# Learning a Binding Site Swap by Swap: A Minibinder for an RNA 2',3'-Cyclic Phosphodiesterase

The target is an RNA 2',3'-cyclic phosphodiesterase from the bacterium Youngiibacter, and the binder is a 76-residue minibinder.

Target sequence: MRIFIGIDFGIRQKEAIRRVQDSLRKAAEGRFTRTDNIHLTLNFLGEVDKERLQQVFSVVDEAASVTKAFSLRLGKLGYFPSGRKKIIWLGIEECRGLQNLYITLSDALEKIGFEKEGRDYSPHLTLVREARILRQFEDADMSPLDGNETQEVSEVTVFESTSRRGVLEYLPLHSARLI

Starting binder sequence: GAKIIASDPEVVVLEVGEEIIAFPREAKNIKELLKEVSEKSKLISSVKATKNGFLEFYDKDGKLLVKVKSDNPDLF

In silico complex, binder last:
Amino acid sequence: MRIFIGIDFGIRQKEAIRRVQDSLRKAAEGRFTRTDNIHLTLNFLGEVDKERLQQVFSVVDEAASVTKAFSLRLGKLGYFPSGRKKIIWLGIEECRGLQNLYITLSDALEKIGFEKEGRDYSPHLTLVREARILRQFEDADMSPLDGNETQEVSEVTVFESTSRRGVLEYLPLHSARLI
Amino acid sequence: GAKIIASDPEVVVLEVGEEIIAFPREAKNIKELLKEVSEKSKLISSVKATKNGFLEFYDKDGKLLVKVKSDNPDLF
């Protein structure tokens, strides 16, 4: 099973982000992330055997049991300037709680055999993949985020990334509450 | 140096020196992946798939620049 660990967003935040994406459609073409798939990735684990999933769930439970719930704030639009096809993202304001959760999870996962990927954690929400920017980003309407930019983080979720009938879905397999 | 600056189920973004390199995590094979990355980076010279499910990116002198998890068994 293709597994990652992440944070889901509330209905209000997802709807606000969808409206920002609607504004972006005037300025860019590409593969827009489905509203149901809006999330924040913590750890990508790749292919994980079903027999190992209980170990992953236990690690996530333990990490959550020592992590206080926190708030994060959605930030500004940006893009990665790699080649002709870009990635347009929504940033996350600096958040110690999120960095601490990432470190705790990464350390615990390594102890059960999931080697760490990279060094620094720079959280972002991918809004458009394979993007071709047609005109200036600065004209995108960000006002839907006004009053909706704060996400309370009280749980962390293990997701399966799968394709059903040609549609990418992120299926929650297990959630653990923060303290 | 080099680091991962974005990693999600669909895409990996690397910073290698001053270069920003994005590629799909579902790469078809190592040869195609290296071709795609080489078009975007002057610093990456080779890529190696490991038994532990990583792609290792090396410079021209054979120095390891960065490791990325792979989710495609055909890369090995």

No binding was measured here: every structure and every outcome is a computer prediction.

The site on the target mixes greasy and charged surface. Its F4, F44, F80, I87 and Y170 offer rings and hydrophobic patches. Around them lie positive charges (R2, R129) and negative ones (E115, E117, D120). H39 and H124 belong to the paired histidine motifs typical of this enzyme family.

The starting binder met this surface mainly with its first strand (residues 3 to 8), the loop at P9 and E10, and strands 2 and 3. R25 and D71, both in loops, reached the target's R2 and F44 area, while K67 and K69 on strand 6 lay near the target's E115 and E117.

Each trial changed the best design so far, called the baseline. Swaps were carried forward only if predicted binding improved.

## Trial 1: E10S/R25E

The swaps E10S/R25E, both in loops, were together predicted to weaken binding greatly. In the baseline, E10 formed a salt bridge with the target's R2 and a hydrogen bond to its Y170, while R25 paired with the target's E117 and lay against F44. The model gave no trustworthy placement for the new side chains. One plausible reason is charge: R25E sets a negative side chain where a positive one had faced E117.

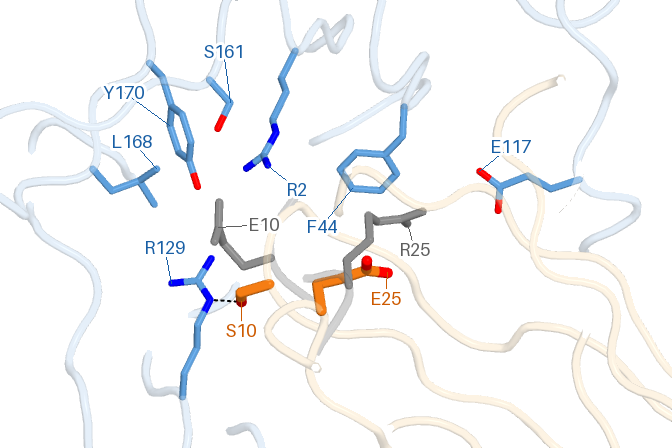
Close-up of E10S and R25E, with the old side chains gray, the new ones orange, and target residues including R2, F44, E117 and Y170 blue. Only one of the repeated predictions is pictured each time, with dashes for its possible hydrogen bonds; a bond that most other predictions lack is treated as absent in the text.

## Trial 2: E10D/R25I/D71Y

Three loop swaps, E10D/R25I/D71Y, were predicted to weaken binding by a large margin. The baseline's D71 had formed a salt bridge with the target's R2 and rested on F44. Again the predicted placement was too uncertain to read contacts from. R25I and D71Y both remove charges that had partners on the target, which may have contributed, but the three swaps cannot be separated.

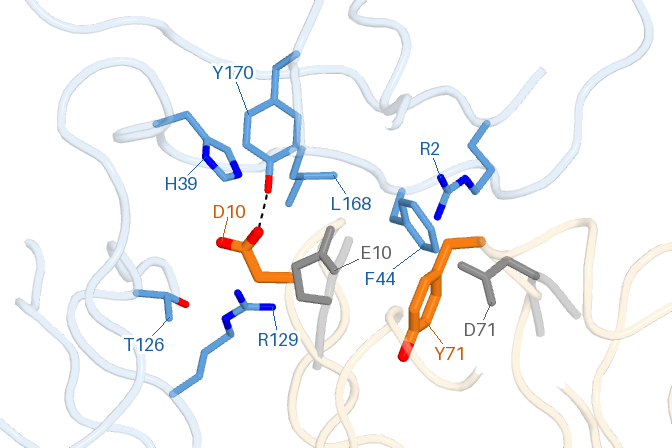
Close-up of E10D and D71Y, with target residues including R2, F44, R129 and Y170.

## Trial 3: I20Y/R25I

I20Y, on strand 3, was tried with R25I, and the pair was predicted to weaken binding. I20 had sat against the target's F80 and P81; Y20 kept only P81. I25 found no lasting partner, and nearby the backbone hydrogen bond from the binder's A22 to the target's S82 disappeared. Isoleucine is uncharged, so it could not replace R25's salt bridge with E117, a likely part of the loss.

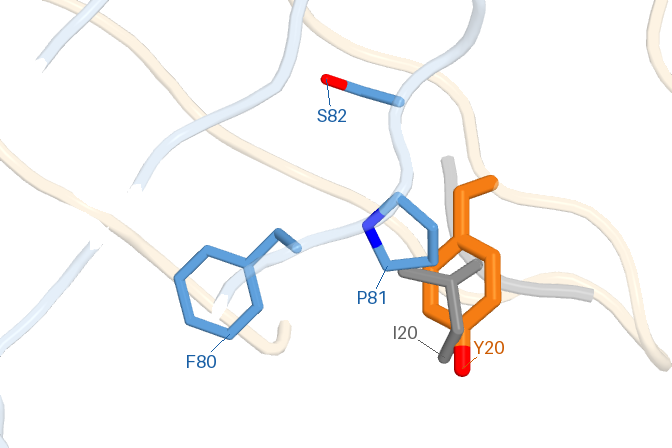
Close-up of I20Y beside the target's F80, P81 and S82.

## Trial 4: D8L/P9Y/I20F

With D8L/P9Y/I20F, binding was predicted to weaken greatly. D8, at the end of strand 1, had paired with the target's R129 and hydrogen-bonded to T126. Its neighbor P9 nestled among F4, F44 and Y170 and made a backbone hydrogen bond to R2. No reliable pose emerged for the replacements. D8L puts a greasy side chain where an acid had faced a positive charge, which may be one cause among three.

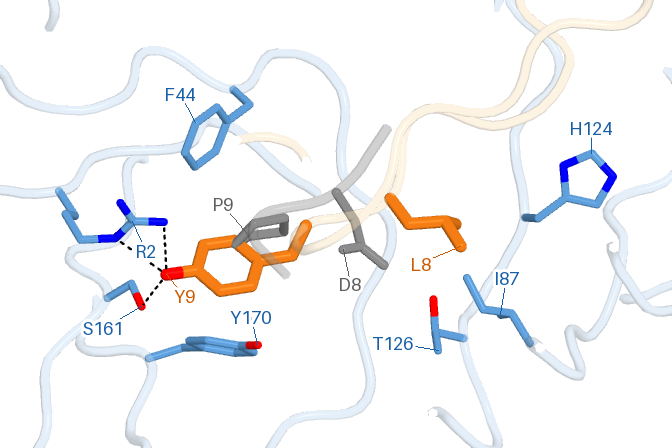
Close-up of D8L and P9Y, with target residues including R2, F44, T126 and Y170.

## Trial 5: E10S/V68H/D71V

The combination E10S/V68H/D71V left predicted binding about unchanged, so the baseline stood. S10 touched only the target's R129, losing E10's bonds to R2 and Y170. V71 lost the salt bridge with R2, and H68, on strand 6, made no steady contact, much as V68 had made little. The whole binder shifted: I20 moved off F80 toward S82, and P9 reached H39. The contacts do not show why so many losses cost so little.

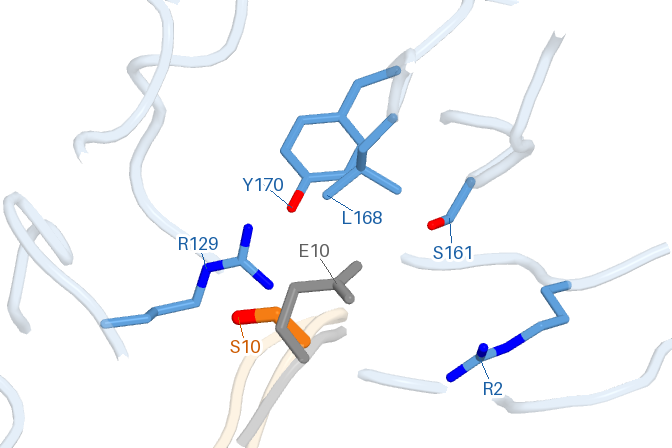
Close-up of E10S, with target residues including R2, R129, L168 and Y170.

## Trial 6: A6V/R25K

A6V/R25K was predicted to weaken binding. On strand 1, V6 kept A6's contact with the target's F80 and added H124. K25 still lay against F44 but no longer paired with E117, and D71 drifted close to the target's E47, a like charge. Lysine carries the same charge as arginine, so the result hints that positive charge alone was not enough at position 25, though A6V may share the blame.

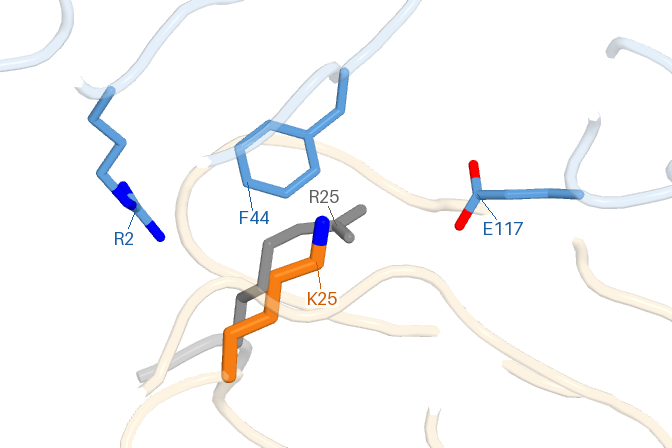
Close-up of R25K, with the target's R2, F44 and E117.

## Trial 7: A6P/E10D

Predicted binding was also weakened by A6P/E10D. D10 did well on paper: it kept the salt bridge with the target's R2, added one with R129, and held its hydrogen bond to Y170. P6, however, left F80 for Y121, and S7 gave up its hydrogen bond to E117. Proline is rigid and often disrupts strands, so A6P is the likelier culprit, but neither swap was tested alone.

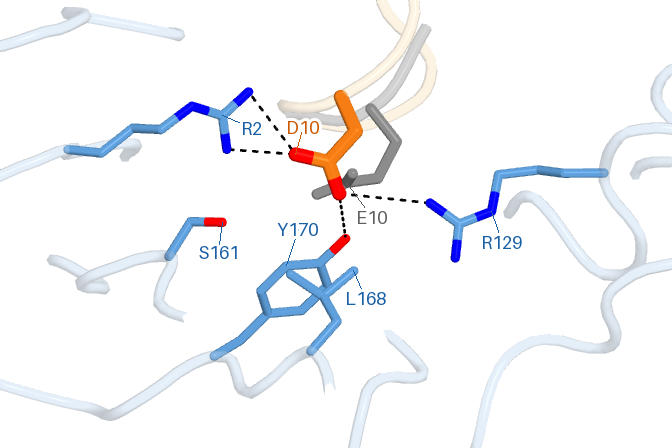
Close-up of E10D, with target residues including R2, R129, L168 and Y170.

## Trial 8: V11E/F54Y

The pair V11E/F54Y was predicted to strengthen binding, and both swaps joined the baseline. V11, on strand 2, had rested on the target's I87. E11 kept that contact and added a salt bridge with R129, a natural match of opposite charges. On strand 5, Y54 lay against E115 just as F54 had. E10 meanwhile turned from R2 to R129 and R31. The new salt bridge is the clearest explanation, but F54Y may have helped.

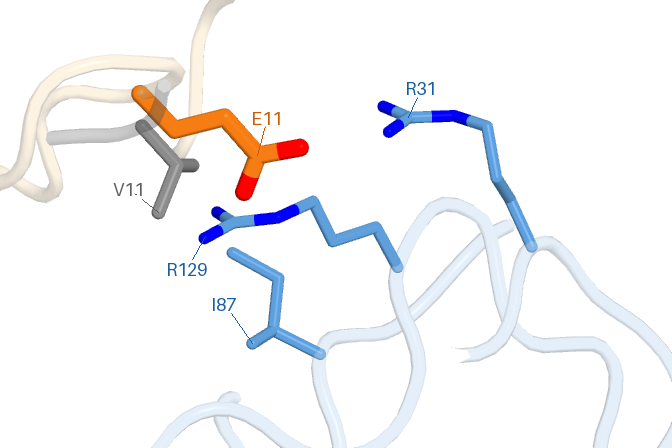
Close-up of V11E, with the target's R31, I87 and R129.

## Trial 9: I5N

Tested alone on the new baseline, I5N was predicted to weaken binding. I5, on strand 1, had sat against the target's F80; N5 made only a marginal contact with S122. S7 also lost its hydrogen bond to E117, while E10 regained its salt bridge with R2. Asparagine is polar and a poorer partner for a greasy ring, which probably accounts for some of the loss.

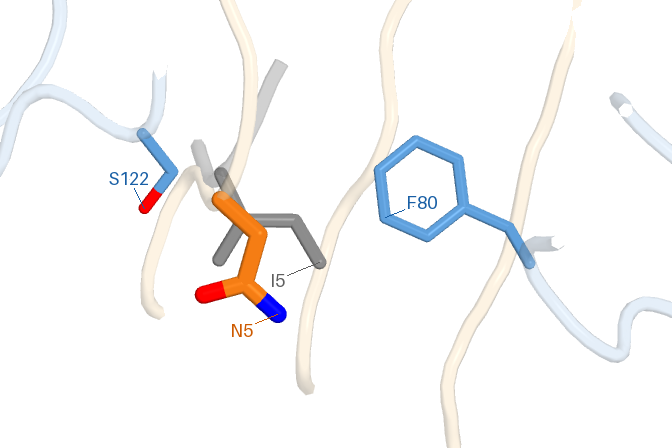
Close-up of I5N, with the target's F80 and S122.

## Trial 10: I20F/R25A

I20F/R25A was predicted to weaken binding greatly. F20 kept both of I20's contacts, the target's F80 and P81. A25, by contrast, hardly reached R2 and lost both F44 and the salt bridge with E117. Alanine is small and uncharged, so it could not stand in for arginine, a likely contributor, although I20F cannot be cleared.

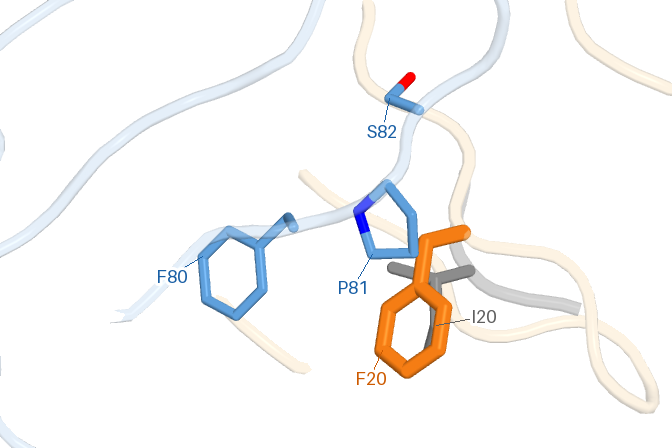
Close-up of I20F beside the target's F80, P81 and S82.

## Trial 11: P9H/Y54K

A large predicted weakening followed P9H/Y54K. Yet H9 kept the backbone hydrogen bond to the target's R2, stayed against F4 and Y170, and gained F44 and a hydrogen bond to Y170. K54 formed a salt bridge with E115. Elsewhere, S7 lost its hydrogen bond to E117 and E10 lost L168. These contacts do not account for so large a drop.

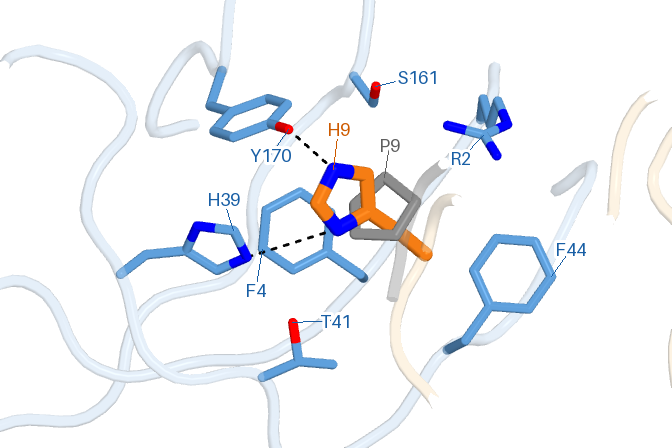
Close-up of P9H, with target residues including R2, F4, F44 and Y170.

## Trial 12: K3L/R25L

K3L/R25L was predicted to weaken binding by a large margin. K3, near the start of strand 1, had formed a salt bridge with the target's D120, and R25 one with E117. Neither leucine made a steady contact. A6 also came away from F80, and K67 lost its salt bridge with E115. Leucine carries no charge, so both swaps gave up an ionic pair.

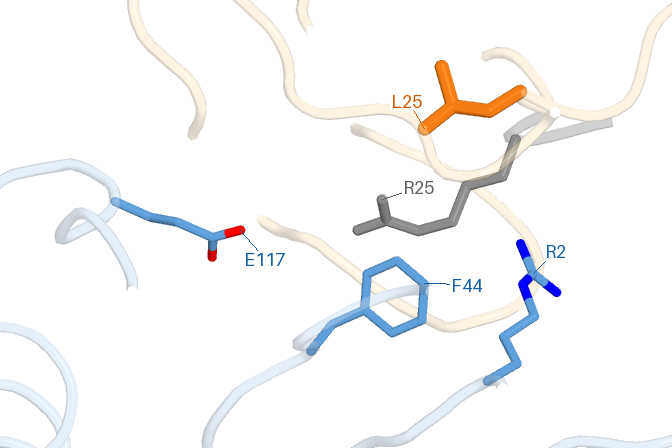
Close-up of R25L, with the target's R2, F44 and E117.

## Trial 13: K3R/I4R/D8Y

Three strand 1 swaps, K3R/I4R/D8Y, were predicted to weaken binding greatly. R3 kept the salt bridge with the target's D120, and R4 added one with E117. Y8 touched T41 and hydrogen-bonded to H124 but lost D8's salt bridge with R129. Both I5 and A6 lost contact with F80. That lost greasy packing is a possible reason, though the trial cannot say which swap caused it.

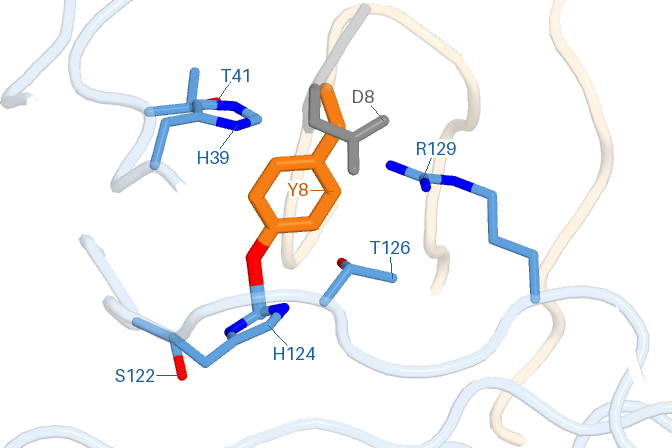
Close-up of D8Y, with target residues including T41, H124 and R129.

## Trial 14: K3N/R25L

Like the other neutral swap at position 3, K3N, here with R25L, was predicted to weaken binding greatly. Neither N3 nor L25 found a steady partner, so the salt bridges with the target's D120 and E117 both went. D8 gained hydrogen bonds to H39 and T41, but I5 and A6 left F80. Lost charge pairing is again the simplest reading.

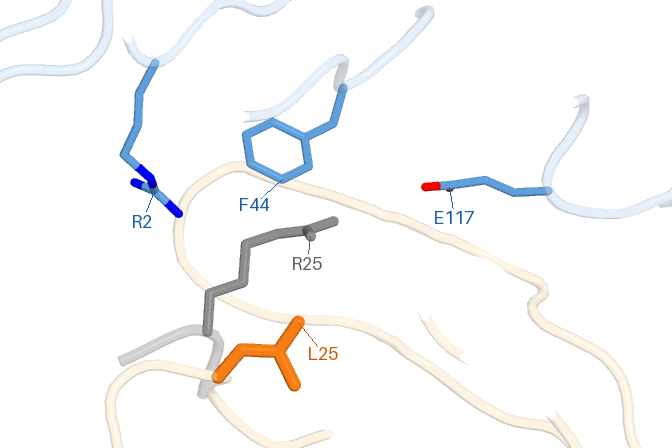
Close-up of R25L at position 25, with the target's R2, F44 and E117.

## Trial 15: D8E

The single swap D8E was predicted to strengthen binding, and it joined the baseline. E8 hydrogen-bonded to the target's T41 and lay against T41 and H124, whereas D8 had touched T41 and paired with R129. The salt bridges from E10 to R31 and R129 were lost as well. Glutamate keeps the acid on a longer side chain, which may explain its added contact with H124.

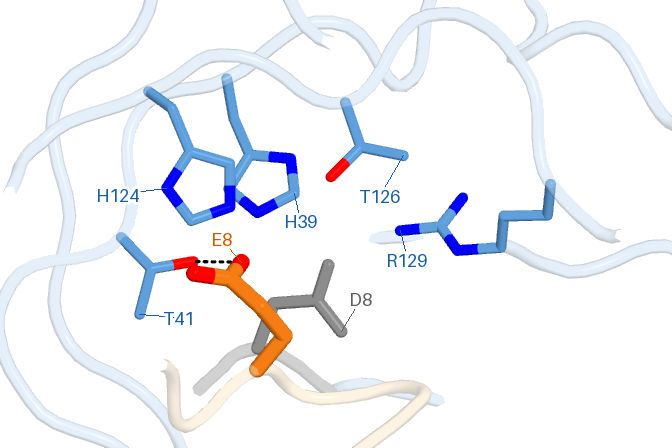
Close-up of D8E, with target residues including T41, H124 and R129.

## Trial 16: I5N/E26D/P73K

I5N returned, now with the loop swaps E26D and P73K, and the trio was predicted to strengthen binding. All three were carried forward. N5 made only faint contact with the target's F80, R119 and D120. D26 lost E26's salt bridge with R2, and K73, like P73, touched nothing steadily. The contacts do not explain the gain. Since I5N alone had been predicted to weaken binding on an earlier baseline, it cannot be given the credit.

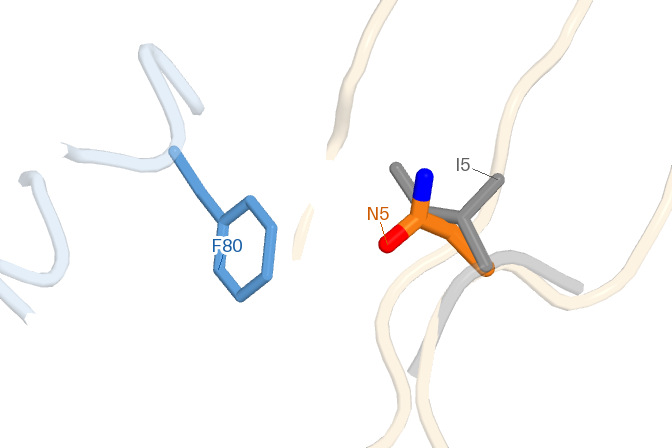
Close-up of I5N beside the target's F80.

## Trial 17: E10D/E11R

E10D/E11R was predicted to weaken binding greatly. D10 formed a salt bridge with the target's R129, but R11 now sat close to two like charges, R31 and R129, while keeping I87. The binder shifted, A6 lost F80, and S7 lost its hydrogen bond to E117. Repulsion between R11 and the target's arginines is a likely reason.

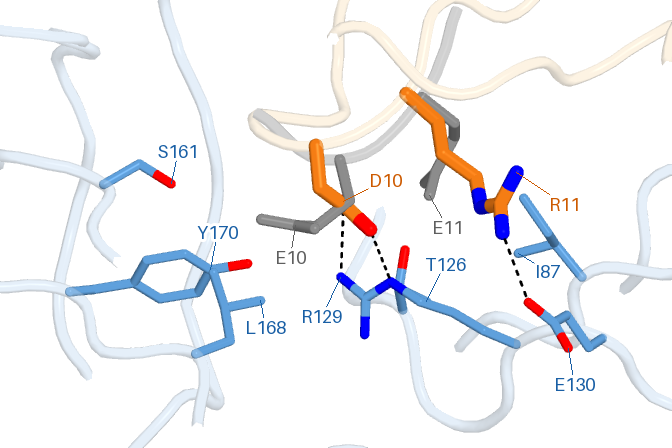
Close-up of E10D and E11R, with target residues including I87, R129 and Y170.

## Trial 18: E8G/E11Q

With E8G/E11Q, predicted binding weakened greatly. G8 has no side chain to reach with, and only grazed the target's T41 and F44. Q11 kept I87 and gained a hydrogen bond to T126 but lost the salt bridge with R129. E10 gained a hydrogen bond to Y170, and R25 a salt bridge with E117, without making up the difference. Two acids were lost near R129, which may be the common thread.

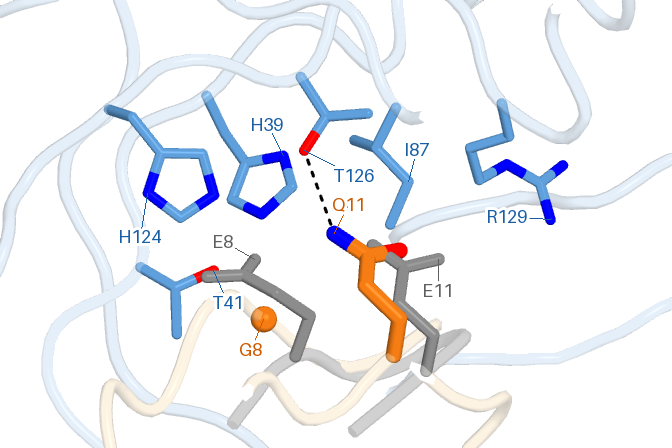
Close-up of E8G and E11Q, with target residues including T41, I87, T126 and R129.

## The Final Sequence

The best design was the one reached in trial 16. It carries I5N, D8E, V11E, E26D, F54Y and P73K, and its binding is predicted to be far stronger than the starting design's.

Final binder sequence: GAKINASEPEEVVLEVGEEIIAFPRDAKNIKELLKEVSEKSKLISSVKATKNGYLEFYDKDGKLLVKVKSDNKDLF

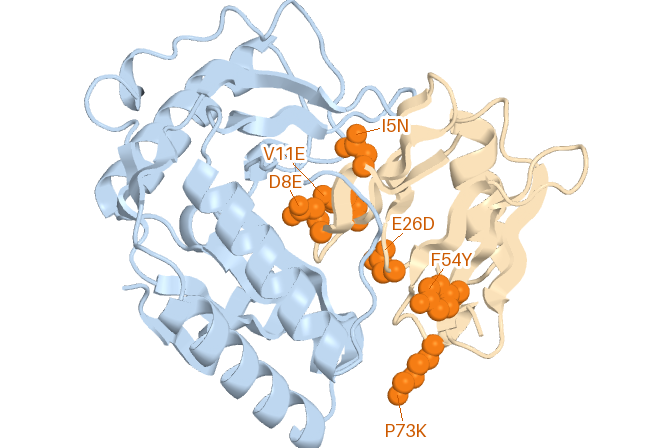
The whole final complex, with the target pale blue, the binder pale orange, and side chains that differ from the start shown as orange spheres.

## What This Target Wants from a Binder

The predictions favor acids at positions 8 and 11, facing the target's T41, H124 and R129. Glutamate at 8 has the firmest support, because D8E was tested alone; leucine, tyrosine and glycine there all came in losing combinations. Glutamate at 11 arrived with F54Y, and both arginine and glutamine in its place accompanied large predicted losses.

Position 25 favors arginine, which lies against the target's R2 and F44 in the final design. Glutamate, isoleucine, lysine, alanine and leucine all appeared in weaker designs, though always with a partner swap.

Around F80, a small alanine at 6 and an isoleucine at 20 are the safer choices: valine or proline at 6, and tyrosine or phenylalanine at 20, came only in weaker combinations. Proline at 9, set among F4, F44 and Y170, also looks worth keeping, with the same caution.

Other positions are less settled. At 10, aspartate appeared only in weaker designs, while serine went with both a large loss and no change. At 71, aspartate pairs with R2, yet valine was tolerated in one combination. Asparagine at 5 lost alone and won in company. At 3, even arginine, which kept the salt bridge with D120, sat in a losing trio.

Above all, the predictions advise against placing positive charge beside R129, or giving up acids there. They also warn that a longer list of contacts does not guarantee a better predicted binder.